Interviewer: The target is a bacterial RidA family protein: MKRTPVNPTEWGLQWSMNQAEIVEGLSRYLHFSGQVALEADPGSEMGIRVVGEGDFRTQFQAALDNIDEILRTASMSRSNLLSLRFFTTDVDAVMTNYDVYAHWIADAGITPPQTLLGVTRLALPELLIEIEATAGD

The starting design is an 86-residue minibinder: DKNDYEPLKFSSNRFELSENLTAIVNIALFKKGDELYLSLMIPAIRTKNGKKRTTPYTYTYKVEEEEAEEVAEEATKKALEEIKAQ

Where do they meet?

Designer: The binder's strands and an early loop cover two target regions: a stretch from Pro5 to Ser16, including Trp15, and a helical surface carrying Met95, Thr96 and Asp99. All structures and outcomes here are computed, not measured. Each round mutates the parent sequence, meaning the best design so far.

Interviewer: What does R14Y do?

Designer: It is predicted to bind more weakly. Binder Arg14 hydrogen-bonds to the target's Thr96 backbone and lies against Asp99, though near the like-charged Arg57. The tyrosine variant cannot be placed reliably, so its contacts are unknown.

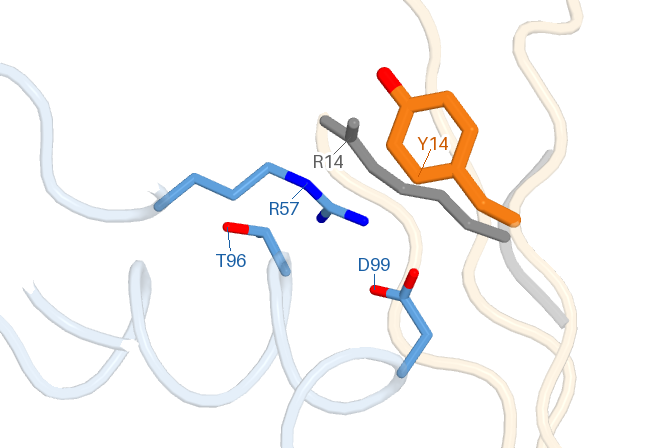
R14Y, with the old side chain gray, the new one orange, and target Arg57, Thr96 and Asp99 blue. The close-ups each come from a single predicted structure, whose polar contacts are dashed; the text counts only contacts that most of the models share.

Interviewer: And P56F?

Designer: Predicted binding tightens, and this becomes the parent sequence. Proline, on the binder's fourth strand, has no steady partner, whereas phenylalanine reaches target Trp15 and Met95, probably burying their hydrophobic surfaces.

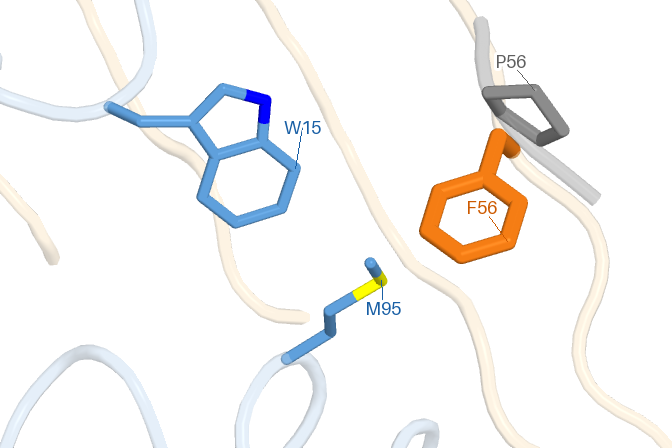
P56F beside target Trp15 and Met95.

Interviewer: What about Y5R+N26L?

Designer: The pair is predicted to bind more weakly. Binder Arg5 forms a salt bridge with target Glu10, and Leu26 meets target Gln14, Trp15 and Tyr98. However, binder Phe10 loses target Gln14, Trp15 and Ala102. Leucine may displace it, but neither mutation is tested alone.

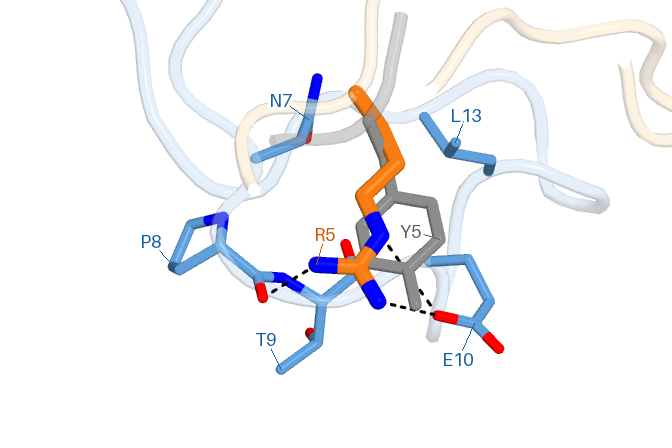
Y5R with target Asn7, Pro8 and Glu10.

Interviewer: How does N3H+F10E fare?

Designer: Predicted binding is about the same, so the parent sequence stays. Binder His3 gives up target Pro5 and Val6, and Glu10 loses the ring's contacts with target Gln14, Trp15 and Ala102. New contacts with target Thr111 and Gln14 don't clearly explain the tolerance.

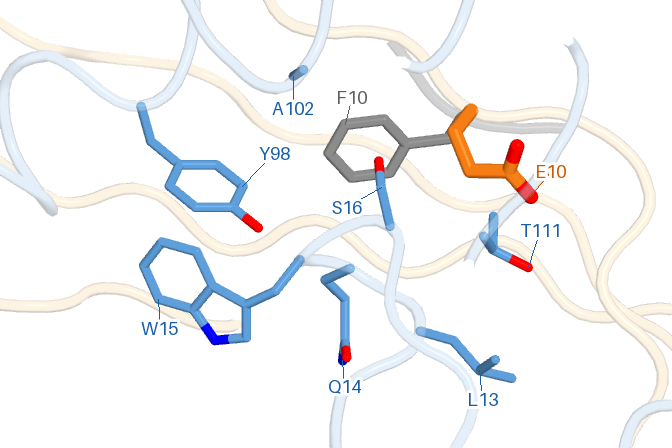
F10E with target Trp15, Ser16 and Thr111.

Interviewer: And D4N?

Designer: It is predicted to bind more tightly and is carried forward. Aspartate in this binder loop makes a backbone hydrogen bond with target Asn7. Asparagine bonds to the backbones of both target Pro5 and Asn7 and touches Val6, plausibly because its amide can donate hydrogen bonds.

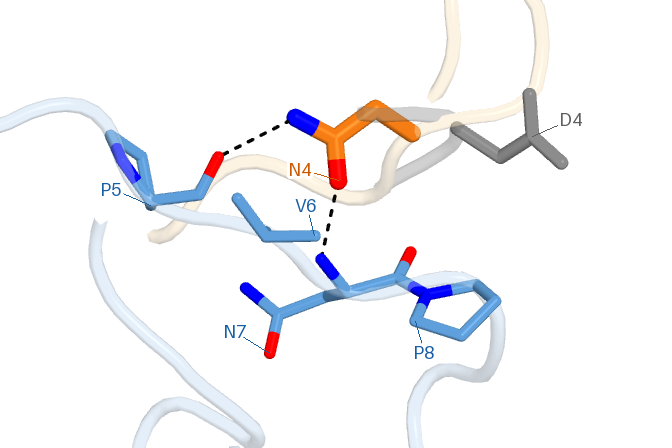
D4N alongside target Pro5, Val6 and Asn7.

Interviewer: What happens with S12E?

Designer: Modelled binding is far weaker, with no dependable pose. Serine, on the binder's first strand, rests against target Asp99 while its backbone bonds to target His103. Glutamate may be too long, and brings negative charge beside an aspartate.

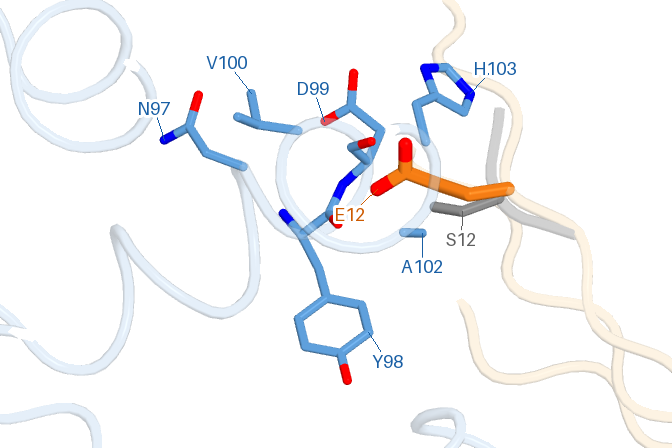
S12E laid onto the parent's pose, near target Asp99 and His103.

Interviewer: And F10L?

Designer: It is expected to bind more weakly. Binder Phe10 spans target Gln14, Trp15, Ser16, Tyr98 and Ala102, while leucine keeps only Ser16. Hydrophobicity apparently cannot replace the ring's reach.

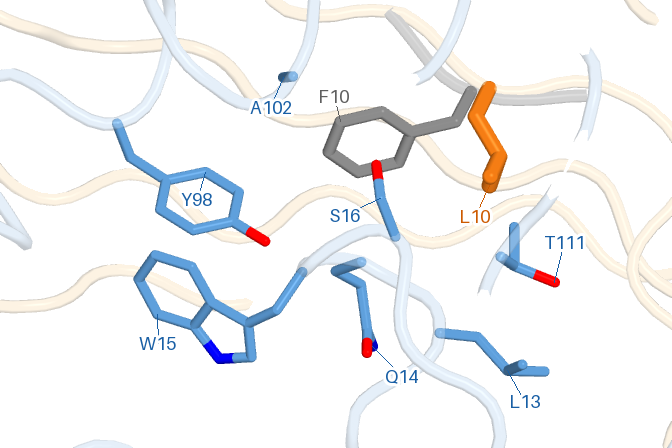
F10L among target Trp15, Ser16 and Tyr98.

Interviewer: What of I24V+I45V?

Designer: Together they are predicted to bind more tightly, and both enter the parent sequence. These residues, on the binder's second and third strands, still touch target Thr96, and binder Thr54 now reaches target Asp92. Shorter side chains may let the sheet settle closer, though neither mutation can be credited alone.

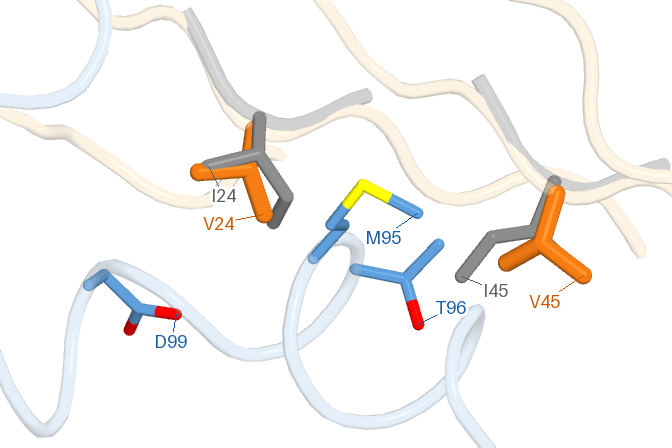
I24V+I45V around target Met95, Thr96 and Asp99.

Interviewer: And V45Y?

Designer: Predicted binding is far weaker. Valine sits against target Thr96, where a bulky ring probably cannot fit, but there is no trustworthy pose to confirm that.

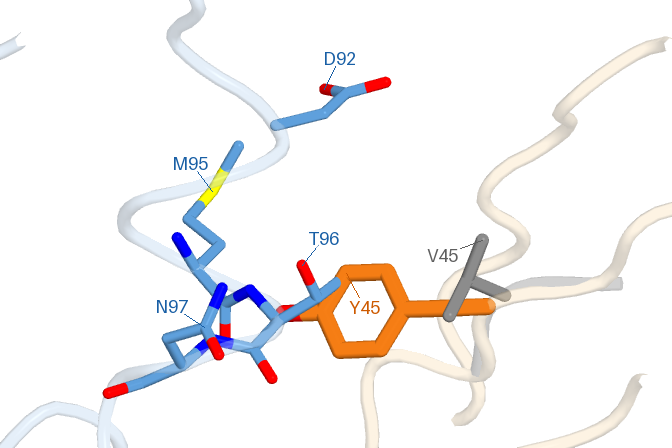
V45Y laid onto the parent's pose, near target Asp92 and Thr96.

Interviewer: How about Y5Q?

Designer: It is predicted to bind more weakly. Glutamine keeps the backbone hydrogen bonds to target Asn7 but loses tyrosine's packing against Asn7 and Pro8. Binder Phe10 also leaves target Gln14 and Trp15, so the tyrosine may help seat this whole segment.

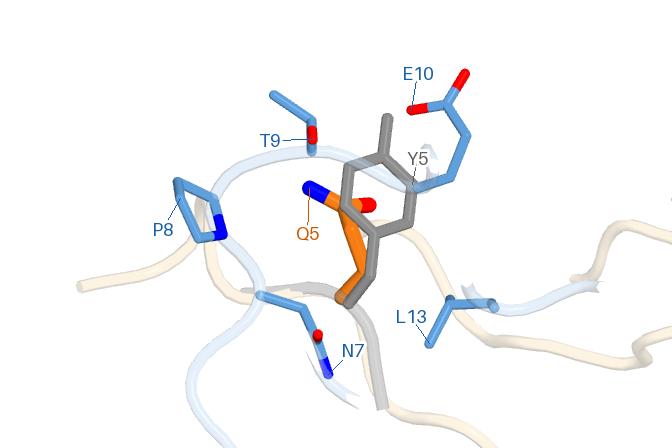
Y5Q with target Asn7, Pro8 and Thr9.

Interviewer: What does S12K do?

Designer: Computed binding is far weaker, and the pose is uncertain. Lysine might seem a good partner for target Asp99, which serine touches. Since both charges fare badly here, size is the likelier problem.

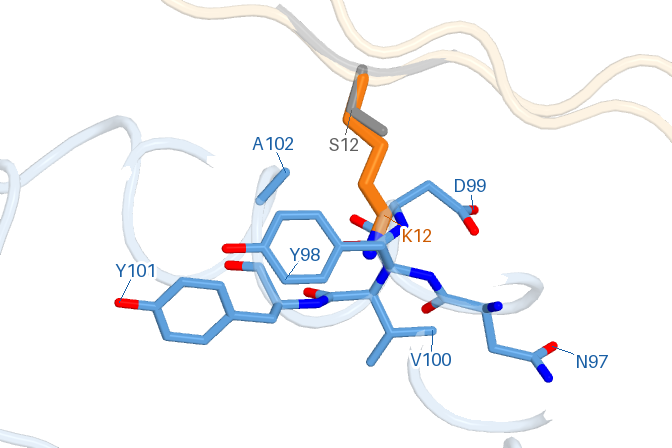
S12K laid onto the parent's pose, near target Asp99 and Ala102.

Interviewer: And S39I?

Designer: Predicted binding is essentially unchanged, so serine stays. Isoleucine on the binder's third strand loses the hydrogen bond to target Gln14 but still touches it, suggesting that bond is dispensable.

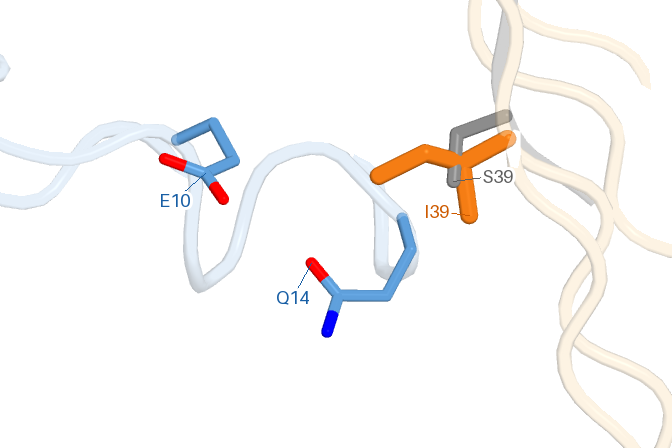
S39I beside target Glu10 and Gln14.

Interviewer: What about F10Y?

Designer: It is predicted to bind more weakly. Tyrosine adds a hydrogen bond to the target's Gln14 backbone but loses Tyr98, and binder Arg14 loses its bond to target Asn97. Accommodating the hydroxyl may cost more than it returns.

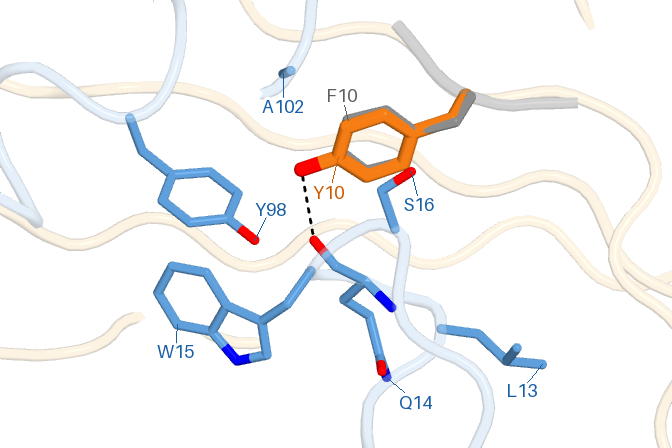
F10Y with target Gln14, Trp15 and Tyr98.

Interviewer: And R14E+A28G?

Designer: Modelled binding is far weaker. In the parent sequence, Arg14 bonds to target Thr96 and Asn97 and forms a salt bridge with Asp99, while Ala28 grazes target Leu13 and Gln14. Neither replacement holds a contact. Repulsion from Asp99 is plausible, though glycine could also loosen the binder's second strand.

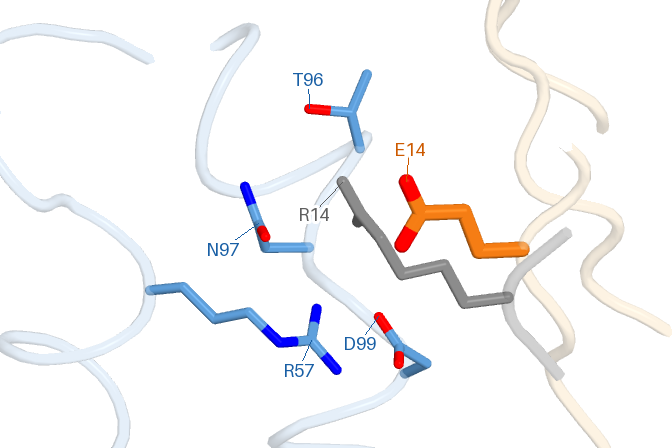
R14E with target Thr96, Asn97 and Asp99.

Interviewer: How does N26I fare?

Designer: It is predicted to bind far more weakly. Asparagine, on the binder's second strand, only brushes target Gln14, Trp15 and Tyr98. Isoleucine presses against the latter two, while binder Phe10 shifts from target Gln14 and Trp15 toward Ile105, Ala106 and Thr111. As in the round with Leu26, a hydrophobic neighbor seems to compete for the ring's space.

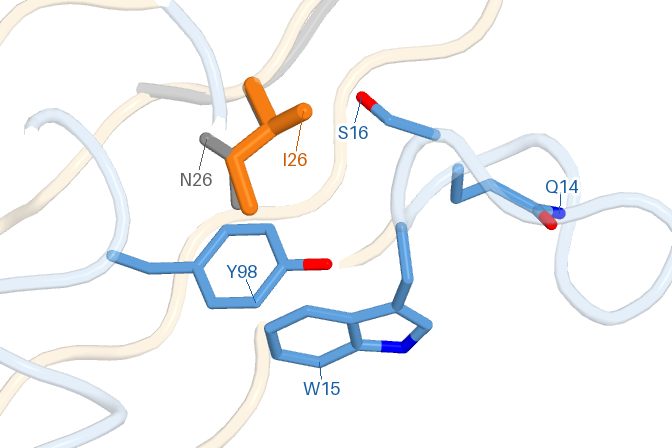
N26I beside target Gln14, Trp15 and Tyr98.

Interviewer: And R14Q?

Designer: Predicted binding weakens. Glutamine keeps the bond to the target's Thr96 backbone but loses Asn97 and the Asp99 salt bridge, suggesting that arginine's length and charge both matter.

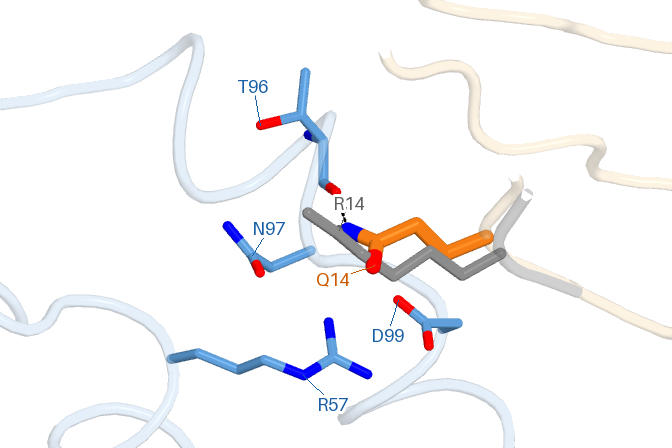
R14Q with target Thr96, Asn97 and Asp99.

Interviewer: What happens with N4D?

Designer: This reversal is predicted to bind more weakly. Aspartate only skims target Asn7 and Pro8, losing asparagine's bonds to the target backbone. That supports the value of a hydrogen-bond donor here.

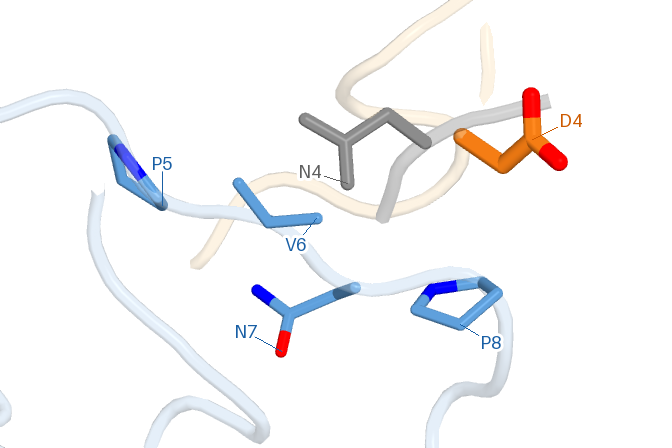
N4D alongside target Pro5, Asn7 and Pro8.

Interviewer: And N4T+F56I?

Designer: The pair is expected to bind more weakly. Threonine keeps the bond to target Asn7 but loses Pro5 and Val6. Isoleucine keeps target Met95 but loses Trp15. Either loss could be responsible.

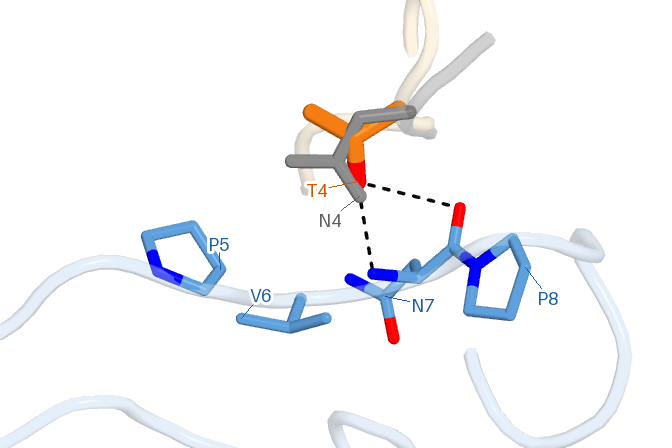
N4T alongside target Pro5, Val6 and Asn7.

Interviewer: What about R14H?

Designer: It is predicted to bind more weakly. Histidine still touches target Asp99 but makes neither arginine's salt bridge nor its hydrogen bonds, probably because it is shorter and mostly uncharged.

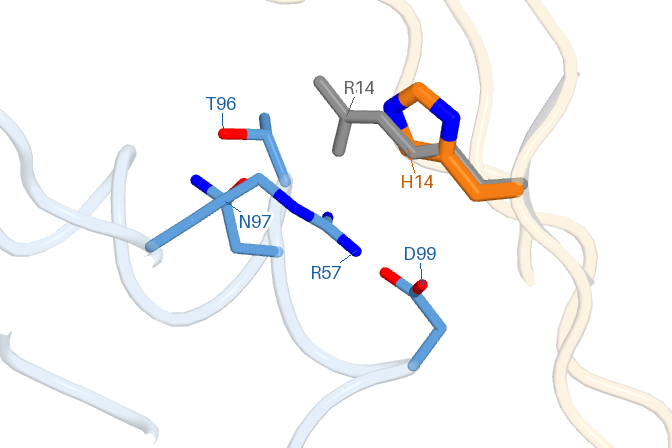
R14H with target Thr96, Asn97 and Asp99.

Interviewer: Which design ranks highest?

Designer: The one carrying D4N+I24V+I45V+P56F, which has a confidently modelled interface and is predicted to bind far more tightly than the start: DKNNYEPLKFSSNRFELSENLTAVVNIALFKKGDELYLSLMIPAVRTKNGKKRTTFYTYTYKVEEEEAEEVAEEATKKALEEIKAQ

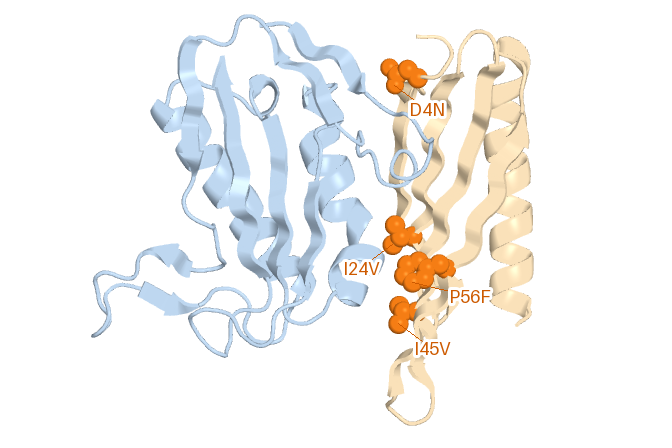
The final complex, with the target pale blue, the binder pale orange and side chains that differ from the start as orange spheres.

Interviewer: So what does this target want from a binder?

Designer: The predictions favor aromatic rings around target Trp15, supplied by binder Phe10 and Phe56. In the binder's loop, they favor Asn4 bonding to the target backbone and Tyr5 covering target Asn7 and Pro8. Against the helical surface, they favor binder Arg14 for its salt bridge with target Asp99, a small residue at binder position 12, and the valine pair at 24 and 45 beside target Thr96. Binder position 39 accepts serine or isoleucine.

They disfavor long charged side chains at binder position 12, a bulky ring at 45, leucine or tyrosine at 10, and branched hydrophobic residues at 26. A new contact is best judged together with what its neighbors lose, especially when binder Phe10 is drawn away from target Trp15.